Mutating a nanobody against an OmpR family response regulator

The target was a DNA-binding OmpR family response regulator from Inhella, possibly one domain of it: MTLLSLSSADPDLSQLLQAASASGALVAHTSDPEQAQRWLDTLAPDLLLTEASLFARLRTPTCPVLNWTGDARQTRHQLQAWLPALQSSAVVTVLGDVEADLQLGVVRHRTPDGLRRQAAVPAQELRLMIALMRRAGRVVSRGELLDSVWPVHAKPLPRTVDQTVRRLRVGLQPLGLAERLRSLRGLGYRFDPL

The starting binder was a 122-residue nanobody: DVQLVESGGGSVQAGGSLRLSCAASGRTSIISLMAWFRQAPGKEREFVVAIDLKTGKTSYADSVKGRFTISVDNAKDTVYLQMNSLKPEDTAVYYCAALDLRNQLLGPFQYWGLGTQVTVSS

Predicted complex (target, then binder):
């Protein structure tokens, strides 16, 4: 998926575009409407995100066009229709008694006795956890994890998956969830539901 | 069920000034983007200026920057175009256009005025 962005510089927009790129989108940004028009003519993007006043300078694009108003939360919600991975990692991923909160950088576990525990988990390990939670009970290969968790232009070696899983398991220990993260030799990894 | 009416057009000598008005009526609360376009005889319609009524941000065509200024009277649902240092190449029919942004998707301008003639003689 290719996302073009036409707007003045904005730190909240930059963070949103980084999140879209991390979710697998090819992202190009400019503040120049003439450059944006050249990209529209040559790249055939799937989506344009633009300030309305700058959009008026363009020949009407053939792709959908989202209005950037400066409200990153609203725009993130709108983008979920076009970037399912962004939608799936937006706020909280829930699998029964387990929650992964990408915004707060935590995993939460509600134990059967009603005790709530949480632990901070670094962003890459947390994205890996989310990918496994969404495929709960299924064996996920290293290749599938690479494709799901790392962006196309920054994919690491397959052994980086194993190292990230190892760090994730350490992070899950205080929550009592480490044993539900299964390693299946030669096949991949699985996170077991309740 | 939004109507746009332009006024203020006329004839002026090069170097002169004109002020165009675009009065919106009907369900004006749905309008969030307003723009001026112009069309000279035998040419395609071209962008002049736009204003996002919600953010106040503006965008001008390079050919009019520094000479034209857009402004808004929200109480009257009216947008103005002050045109200074007019040139013969500014001769055109000027159209006001508006777009409803409530659906979060930008598309072709939905509402158009009938236009007002501006003629600049050398």
């Amino acid at each position: 998926m290719t996302l073009l962005s036409l707007s003045s510089a904005d730190p909240d927009l930059s963070q949103l575009l980084q999140a879209a790129s991390a979710s697998g989108a090819l992202v190009a940004h400019t503040s120049d409407p003439e450059q944006a028009q050249r990209w529209l003519d040559t790249l055939a993007p799937d989506l344009l995100l633009t300030e309305a006043s700058l959009f008026a300078r363009l020949r009407t694009p053939t792709c959908p066009v989202l209005n950037w108003t400066g409200d990153a939360r609203q725009t993130r919600h709108q983008l979920q229709a076009w970037l399912p991975a962004l939608q799936s990692s937006a706020v909280v991923t829930v699998l029964g008694d387990v929650e992964a909160d990408l915004q707060l950088g935590v995993v939460r576990h509600r134990t059967p006795d009603g005790l709530r525990r949480q632990a901070a988990v670094p962003a890459q390990e947390l994205r890996l956890m989310i990918a496994l939670m969404r495929r709960a009970g299924r064996v996920v290969s290293r290749g599938e994890l690479l494709d799901s968790v790392w962006p196309v232009h920054a994919k690491p070696l397959p052994r980086t998956v194993d190292q990230t899983v190892r760090r994730l398991r350490v992070g899950l220990q205080p929550l009592g969830l480490a044993e539900r993260l299964r390693s299946l030799r030669g096949l991949g990894y699985r996170f077991d539901p309740l | 069920d939004v109507q746009l009416v332009e006024s203020g057009g006329g004839s002026v000598q090069a170097g002169g000034s004109l002020r165009l008005s675009c009065a919106a009526s009907g369900r004006t609360s749905i309008i969030s983007l307003m723009a001026w376009f112009r069309q000279a005889p035998g040419k395609e319609r071209e962008f002049v200026v736009a204003i996002d009524l919600k953010t106040g941000k503006t965008s001008y065509a390079d050919s009019v920057k520094g000479r034209f200024t857009i402004s808004v009277d929200n109480a009257k649902d009216t947008v103005y175009l002050q045109m200074n240092s007019l040139k013969p190449e500014d001769t055109a029919v000027y159209y006001c256009a508006a777009l409803d942004l409530r659906n979060q998707l930008l598309g072709p301008f939905q509402y158009w005025g009938l236009g007002t003639q501006v003629t600049v003689s050398s």

The site combined a helical stretch of the target, Ala52 to Arg57, with a strand running from Val65 to Asn67. The nanobody's CDR2 and framework met the helix, while CDR3 lay along the strand and reached back to target Phe55 and Ala56. Numbering is sequential along each chain, with no antibody scheme applied.

All structures and effects on binding were computed, and none was tested experimentally. Each design was built on and compared with the best so far, called the reference.

1. Ala50Leu + Leu106Tyr came out far behind the starting design in the prediction. Binder Leu106, in CDR3, had nestled among target Ala52, Phe55, Val65 and Asn67, while Ala50, in CDR2, only grazed the helix. No reliable pose emerged, so crowding by the larger side chains remained a guess.

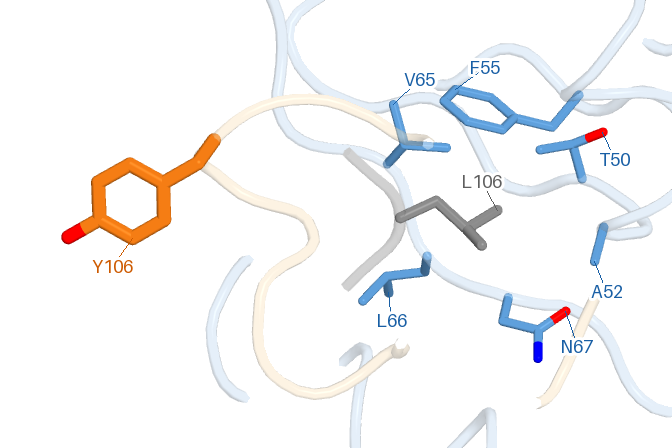
Leu106Tyr overlaid on the earlier pose near target Ala52, Phe55 and Val65, with the old side chain gray, the new one orange and target residues blue. Dashes in these pictures mark polar contacts in a single prediction; a bond that most other predictions lack is treated as absent in the text.

2. Leu105Tyr + Leu106Met came out ahead in the prediction and became the reference. Binder Leu105 had touched only target Leu66, whereas tyrosine also covered Pro64, Val65 and Trp82 and hydrogen-bonded to the tryptophan. Flexible Met106 kept leucine's contacts, including a backbone hydrogen bond with target Val65, and added Thr50. The broader packing may have outweighed hydrogen bonds lost at binder Lys57 and Gln104.

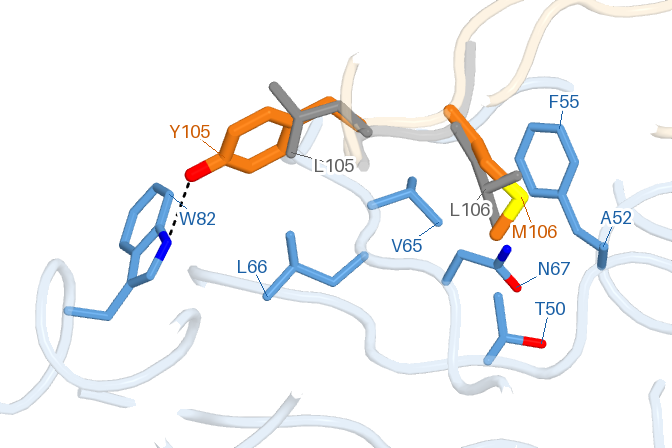
Leu105Tyr and Leu106Met beside target Phe55, Val65, Leu66 and Trp82.

3. With Gln104Thr + Met106Trp, the prediction fell far behind. The binder's Thr104 traded target Gln78 for Leu66 and Trp82, which binder Tyr105 stopped packing against. Trp106 stayed in the pocket but lost the backbone bond to target Val65, suggesting that its bulky rings pushed the loop out of place.

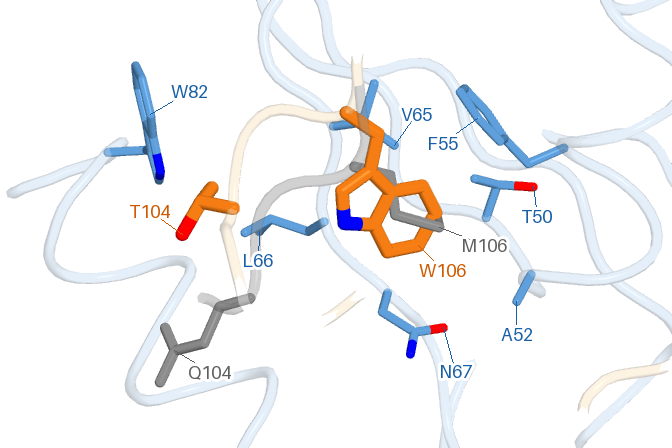
Gln104Thr and Met106Trp with target Phe55, Val65, Leu66 and Trp82.

4. Tyr105Leu + Met106Ser finished behind the reference in the prediction. Small, polar Ser106 made no lasting contact, and binder Leu105 moved into the vacated pocket by target Ala52 and Phe55. The pocket thus appeared to favor a hydrophobic occupant, but refilling it left the Trp82 patch uncovered.

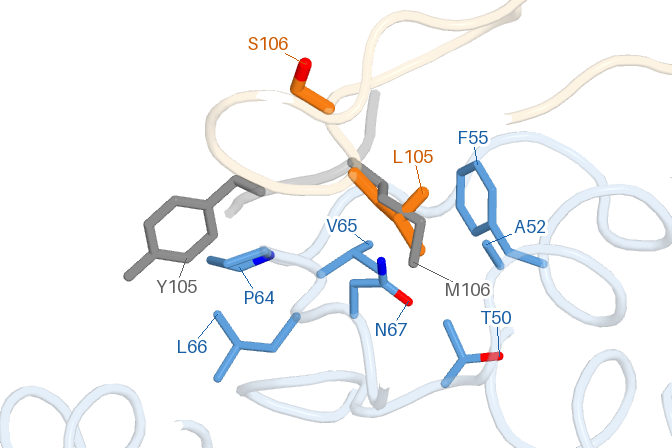
Tyr105Leu and Met106Ser near target Ala52, Phe55, Pro64 and Val65.

5. The prediction put Ser59Ala + Leu99Tyr far behind. Binder Ser59, in CDR2, had rested against target Ser53 and Arg57, and Leu99, in CDR3, against Phe55. One mutation removed a hydroxyl from a polar spot and the other brought one to a greasy spot, but without a dependable pose neither could be blamed.

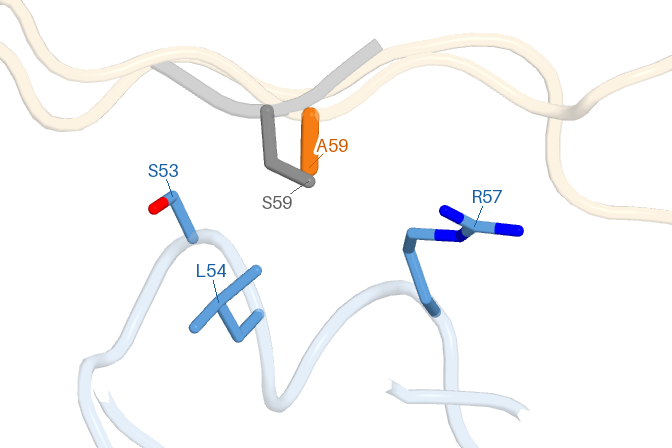
Ser59Ala beside target Ser53, Leu54 and Arg57.

6. Arg102Asn + Gln104Gly moved ahead in the prediction, and both were carried forward. Binder residue 102 had no stable contact before or after. Gly104 gave up glutamine's packing on target Gln78 but restored a backbone hydrogen bond with Asn67, perhaps because glycine let CDR3 bend more freely. Binder Lys57 also regained its hydrogen bond to target Ser8.

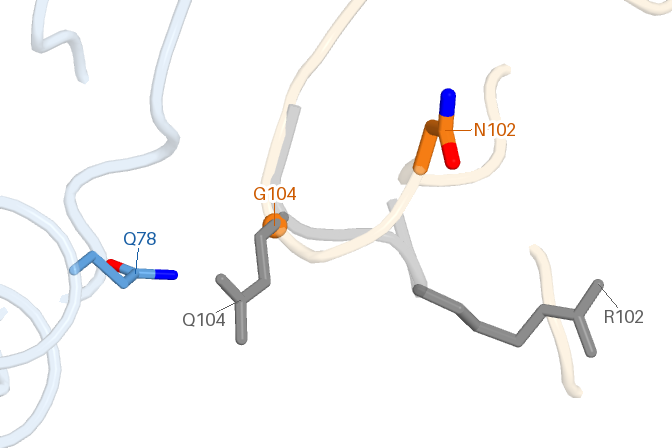
Arg102Asn and Gln104Gly, with target Gln78.

7. Leu99Phe + Gly107Leu landed far behind in the prediction. Binder Phe99 still met target Phe55, which Gly107 had only brushed, while Leu107 reached Cys63 and Pro64. The pose shifted, and binder Gly104 lost its backbone bond to target Asn67. The loop may have had little room for the added bulk.

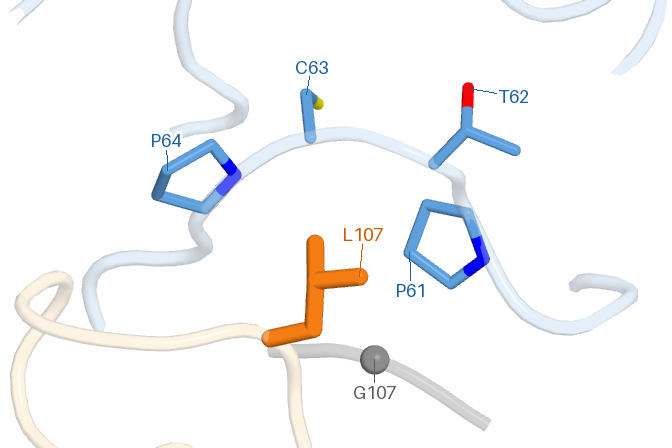
Gly107Leu near target Cys63 and Pro64, with the old binder overlaid on the new pose.

8. For Leu33Tyr + Ala50Leu, the prediction came out behind. In CDR1, binder Tyr33 kept leucine's contact with target Ala52 and added a hydrogen bond to Asn67, while Leu50 pressed on Ala52 and Ser53. However, binder Asp52 left target Ala52, and Lys57 lost both its bond to target Ser8 and its salt bridge with Glu51. The larger residues seemed to gain contacts at CDR2's expense.

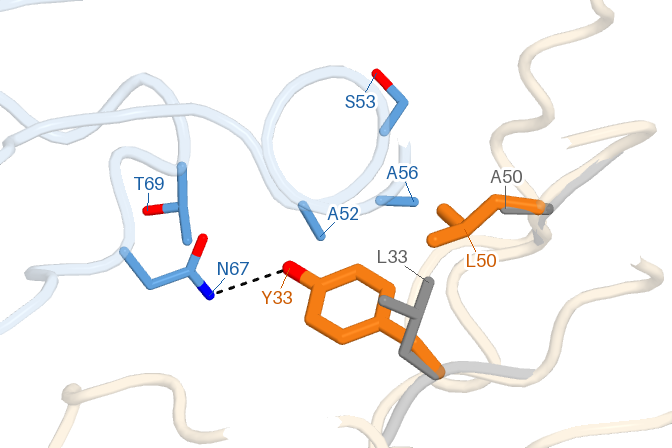
Leu33Tyr and Ala50Leu by target Ala52, Ser53 and Asn67, with the old binder overlaid on the new pose.

9. Leu101Lys + Tyr105Met trailed far behind in the prediction. Binder Leu101 had skimmed target Asn67, and lysine found no lasting partner. Met105 covered the same hydrophobic patch as tyrosine but made no hydrogen bond to target Trp82. Losing that bond, or the ring, may have mattered, though the new charge could also have contributed.

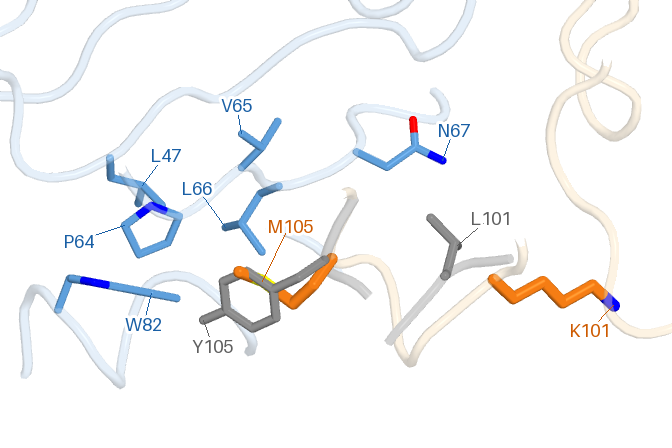
Leu101Lys and Tyr105Met with target Pro64, Leu66, Asn67 and Trp82.

10. Ile30Gly + Met106Leu came out ahead in the prediction, giving a new reference. Binder position 30, in CDR1, had no regular contact in either form. The restored Leu106 matched methionine's packing and backbone bond, and binder Leu101 settled against target Asn67. Leucine has less flexibility to lose on binding, but such similar contacts did little to explain the gain.

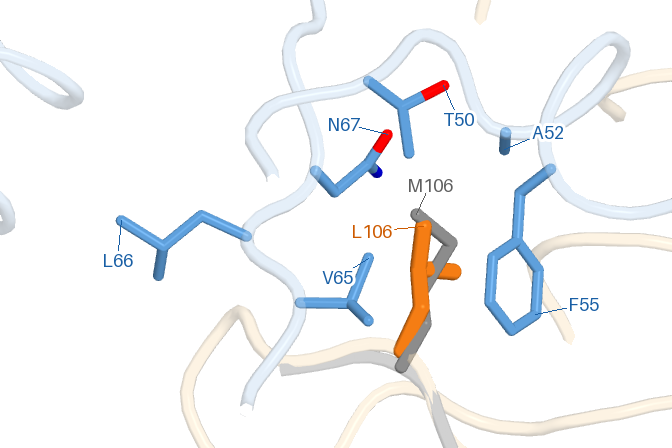
Met106Leu among target Ala52, Phe55, Val65 and Asn67.

11. Leu33Tyr + Thr58Gln + Ser59Tyr ended far behind in the prediction. Binder Leu33 had sat on target Ala52, Thr58 had grazed Ser53, and Ser59 had fitted against Ser53 and Arg57. Every replacement was larger and may have crowded the helix, although no trustworthy pose was found to show it.

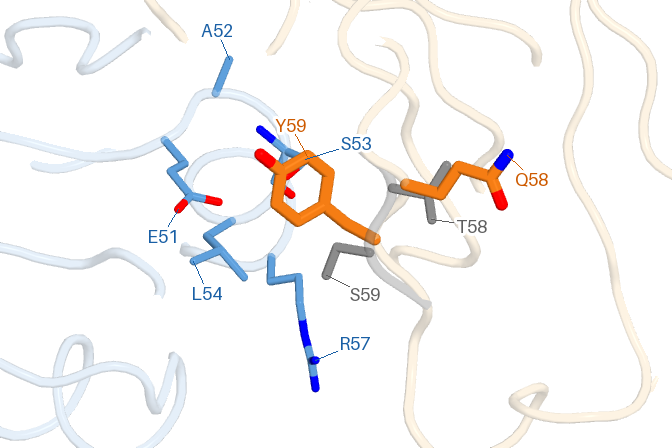
Thr58Gln and Ser59Tyr overlaid on the earlier pose near target Ser53 and Arg57.

12. Leu33Tyr + Ser59Tyr also came out far behind in the prediction. The pose was again uncertain, so the glutamine at binder position 58 had not been needed for that result. Since Tyr33 had allowed a pose in design 8, suspicion fell more on the ring replacing binder Ser59 beside target Ser53 and Arg57.

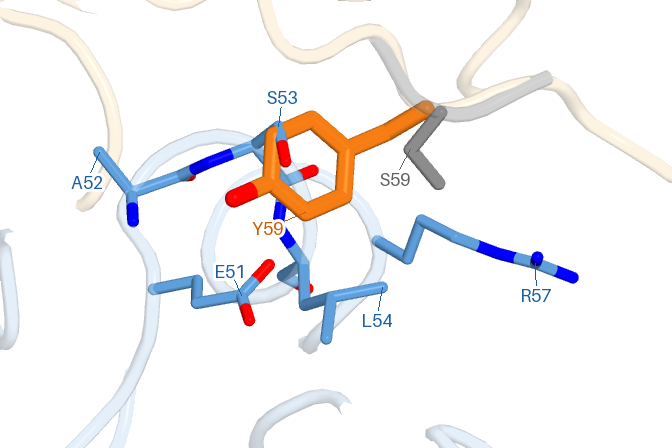
Ser59Tyr overlaid on the earlier pose beside target Ser53, Leu54 and Arg57.

13. The prediction placed Lys57Arg + Tyr105Trp behind the reference. Binder Arg57 preserved the salt bridge with target Glu51 but dropped the hydrogen bond to Ser8. Binder Trp105 extended the packing to target Leu47, yet lost the bond to Trp82. The extra surface apparently did not make up for those polar contacts.

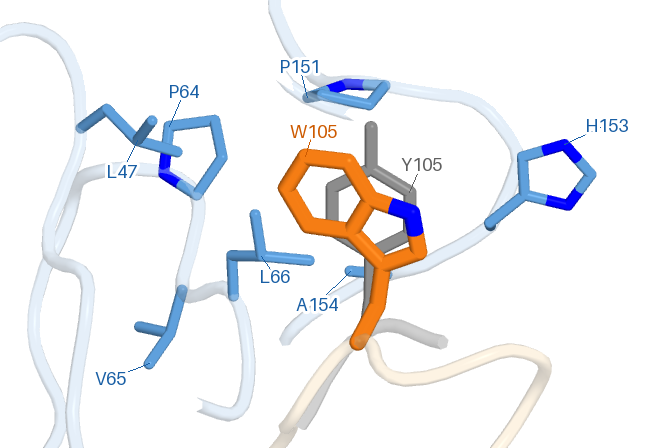
Tyr105Trp near target Leu47, Pro64 and Leu66, with the old binder overlaid on the new pose.

14. Ser59Asn + Tyr105His fell far behind in the prediction. Binder Asn59 added contact with target Leu54 and a hydrogen bond to Arg57. His105, however, kept only target Leu66 from tyrosine's patch and lost the Trp82 bond. Its smaller, more polar ring probably suited that hydrophobic surface poorly.

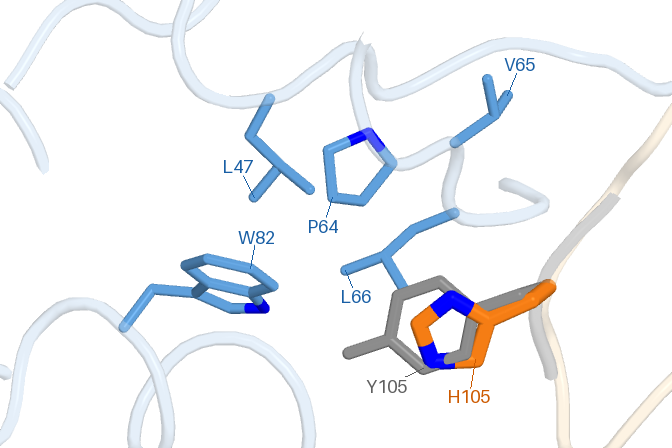
Tyr105His beside target Pro64, Val65, Leu66 and Trp82.

15. With Ala50Thr + Tyr105Phe, the design came out far behind in the prediction. Binder Phe105 packed as tyrosine had, but lacked the hydroxyl to bond with target Trp82. Thr50 pressed closer to target Ser53 and Ala56, while binder Asp52 and Lys57 lost their contacts with target Ala52 and Ser8, respectively. Either the missing hydroxyl or a disturbed CDR2 could have been responsible.

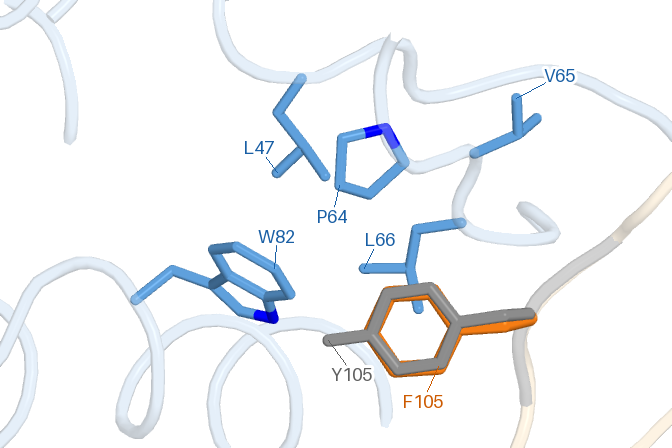
Tyr105Phe with target Pro64, Val65, Leu66 and Trp82.

16. Asp52Gly + Leu106Ile + Pro108Tyr finished far behind in the prediction. Binder Asp52 had touched target Ala52, Leu106 had filled the Phe55 pocket, and Pro108 had leaned on Thr60. Isoleucine branches closer to the backbone than leucine, and the other mutations could loosen their loops, but the lack of a credible pose left the cause open.

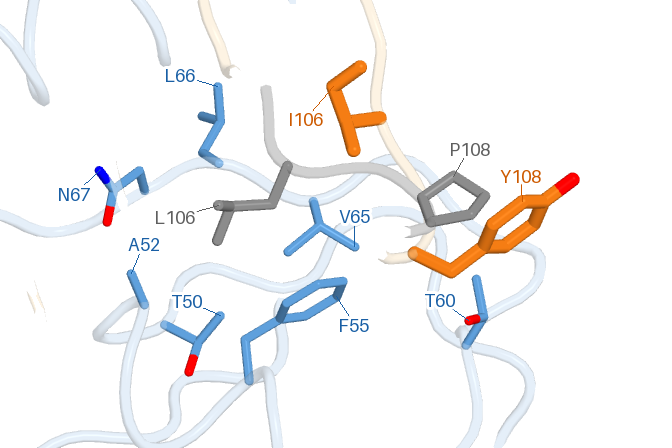
Leu106Ile and Pro108Tyr overlaid on the earlier pose near target Phe55, Thr60 and Val65.

17. The prediction put Asp100Glu + Leu101Ala + Asn102Lys ahead, and this design became the reference. Binder positions 100 and 102 made no persistent contact before or after, and Ala101 only brushed target Asn67, where leucine had packed. The contacts did not explain the gain, which may have come from the shape of CDR3.

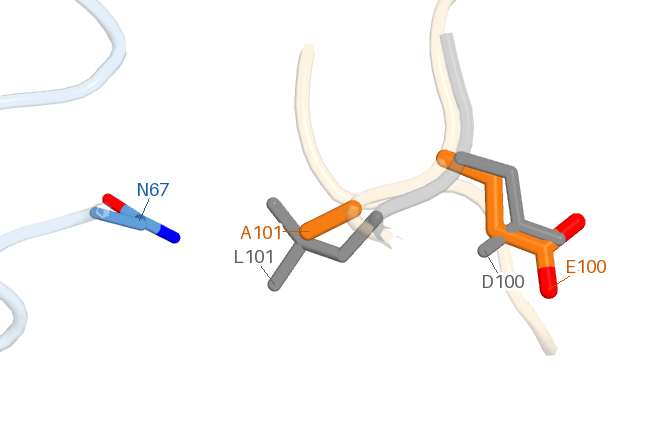
Asp100Glu and Leu101Ala, with target Asn67.

18. Ala101Leu + Tyr105Ala + Leu106Ala came out far behind in the prediction. The two alanines hardly reached the target, and the hydrogen bonds to its Trp82 and Val65 disappeared, as did binder Gly104's bond to Asn67. Binder Leu101 moved onto target Ala52 and Phe55, but apparently could not replace both large side chains.

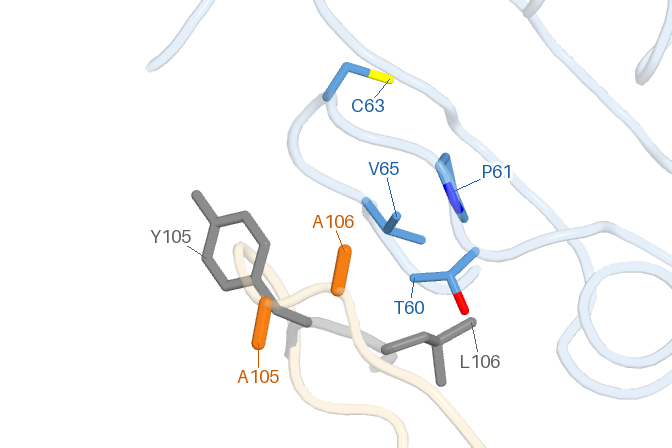
Tyr105Ala and Leu106Ala near target Thr60, Pro61 and Val65, with the old binder overlaid on the new pose.

Design 17 was the best overall, far ahead of the start in the prediction and with a confidently modeled interface. Its net mutations were Ile30Gly + Asp100Glu + Leu101Ala + Arg102Lys + Gln104Gly + Leu105Tyr.

Its sequence was: DVQLVESGGGSVQAGGSLRLSCAASGRTSGISLMAWFRQAPGKEREFVVAIDLKTGKTSYADSVKGRFTISVDNAKDTVYLQMNSLKPEDTAVYYCAALEAKNGYLGPFQYWGLGTQVTVSS

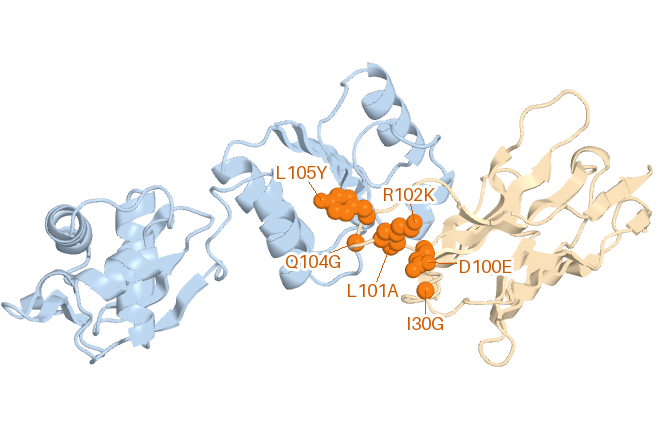
The final complex, with the target pale blue, the binder pale orange and side chains differing from the start as orange spheres.

Because mutations always came in groups, the preferences at individual positions are inferences. Against this target, the predictions favored an interface carried by binder positions 104 to 106. Gly104 bonded through its backbone to target Asn67, and Tyr105 combined a ring on Pro64, Val65 and Leu66 with a hydrogen bond to Trp82. Position 106 suited leucine or methionine, filling the Ala52 and Phe55 pocket while keeping the backbone bond with target Val65.

Around that core, the predictions favored keeping binder Lys57 paired with target Glu51 and Ser8, small residues at binder Ala50 and Ser59 against the helix, and hydrophobic support from binder Leu33, Phe47, Leu99, Pro108 and Phe109. They argued against replacing Tyr105, putting aromatic or very small residues at 106, and adding bulk at binder positions 33, 50, 59, 99 or 107. Extra contacts were no sign of a better predicted design when they came at the cost of existing hydrogen bonds along the strand or in CDR2.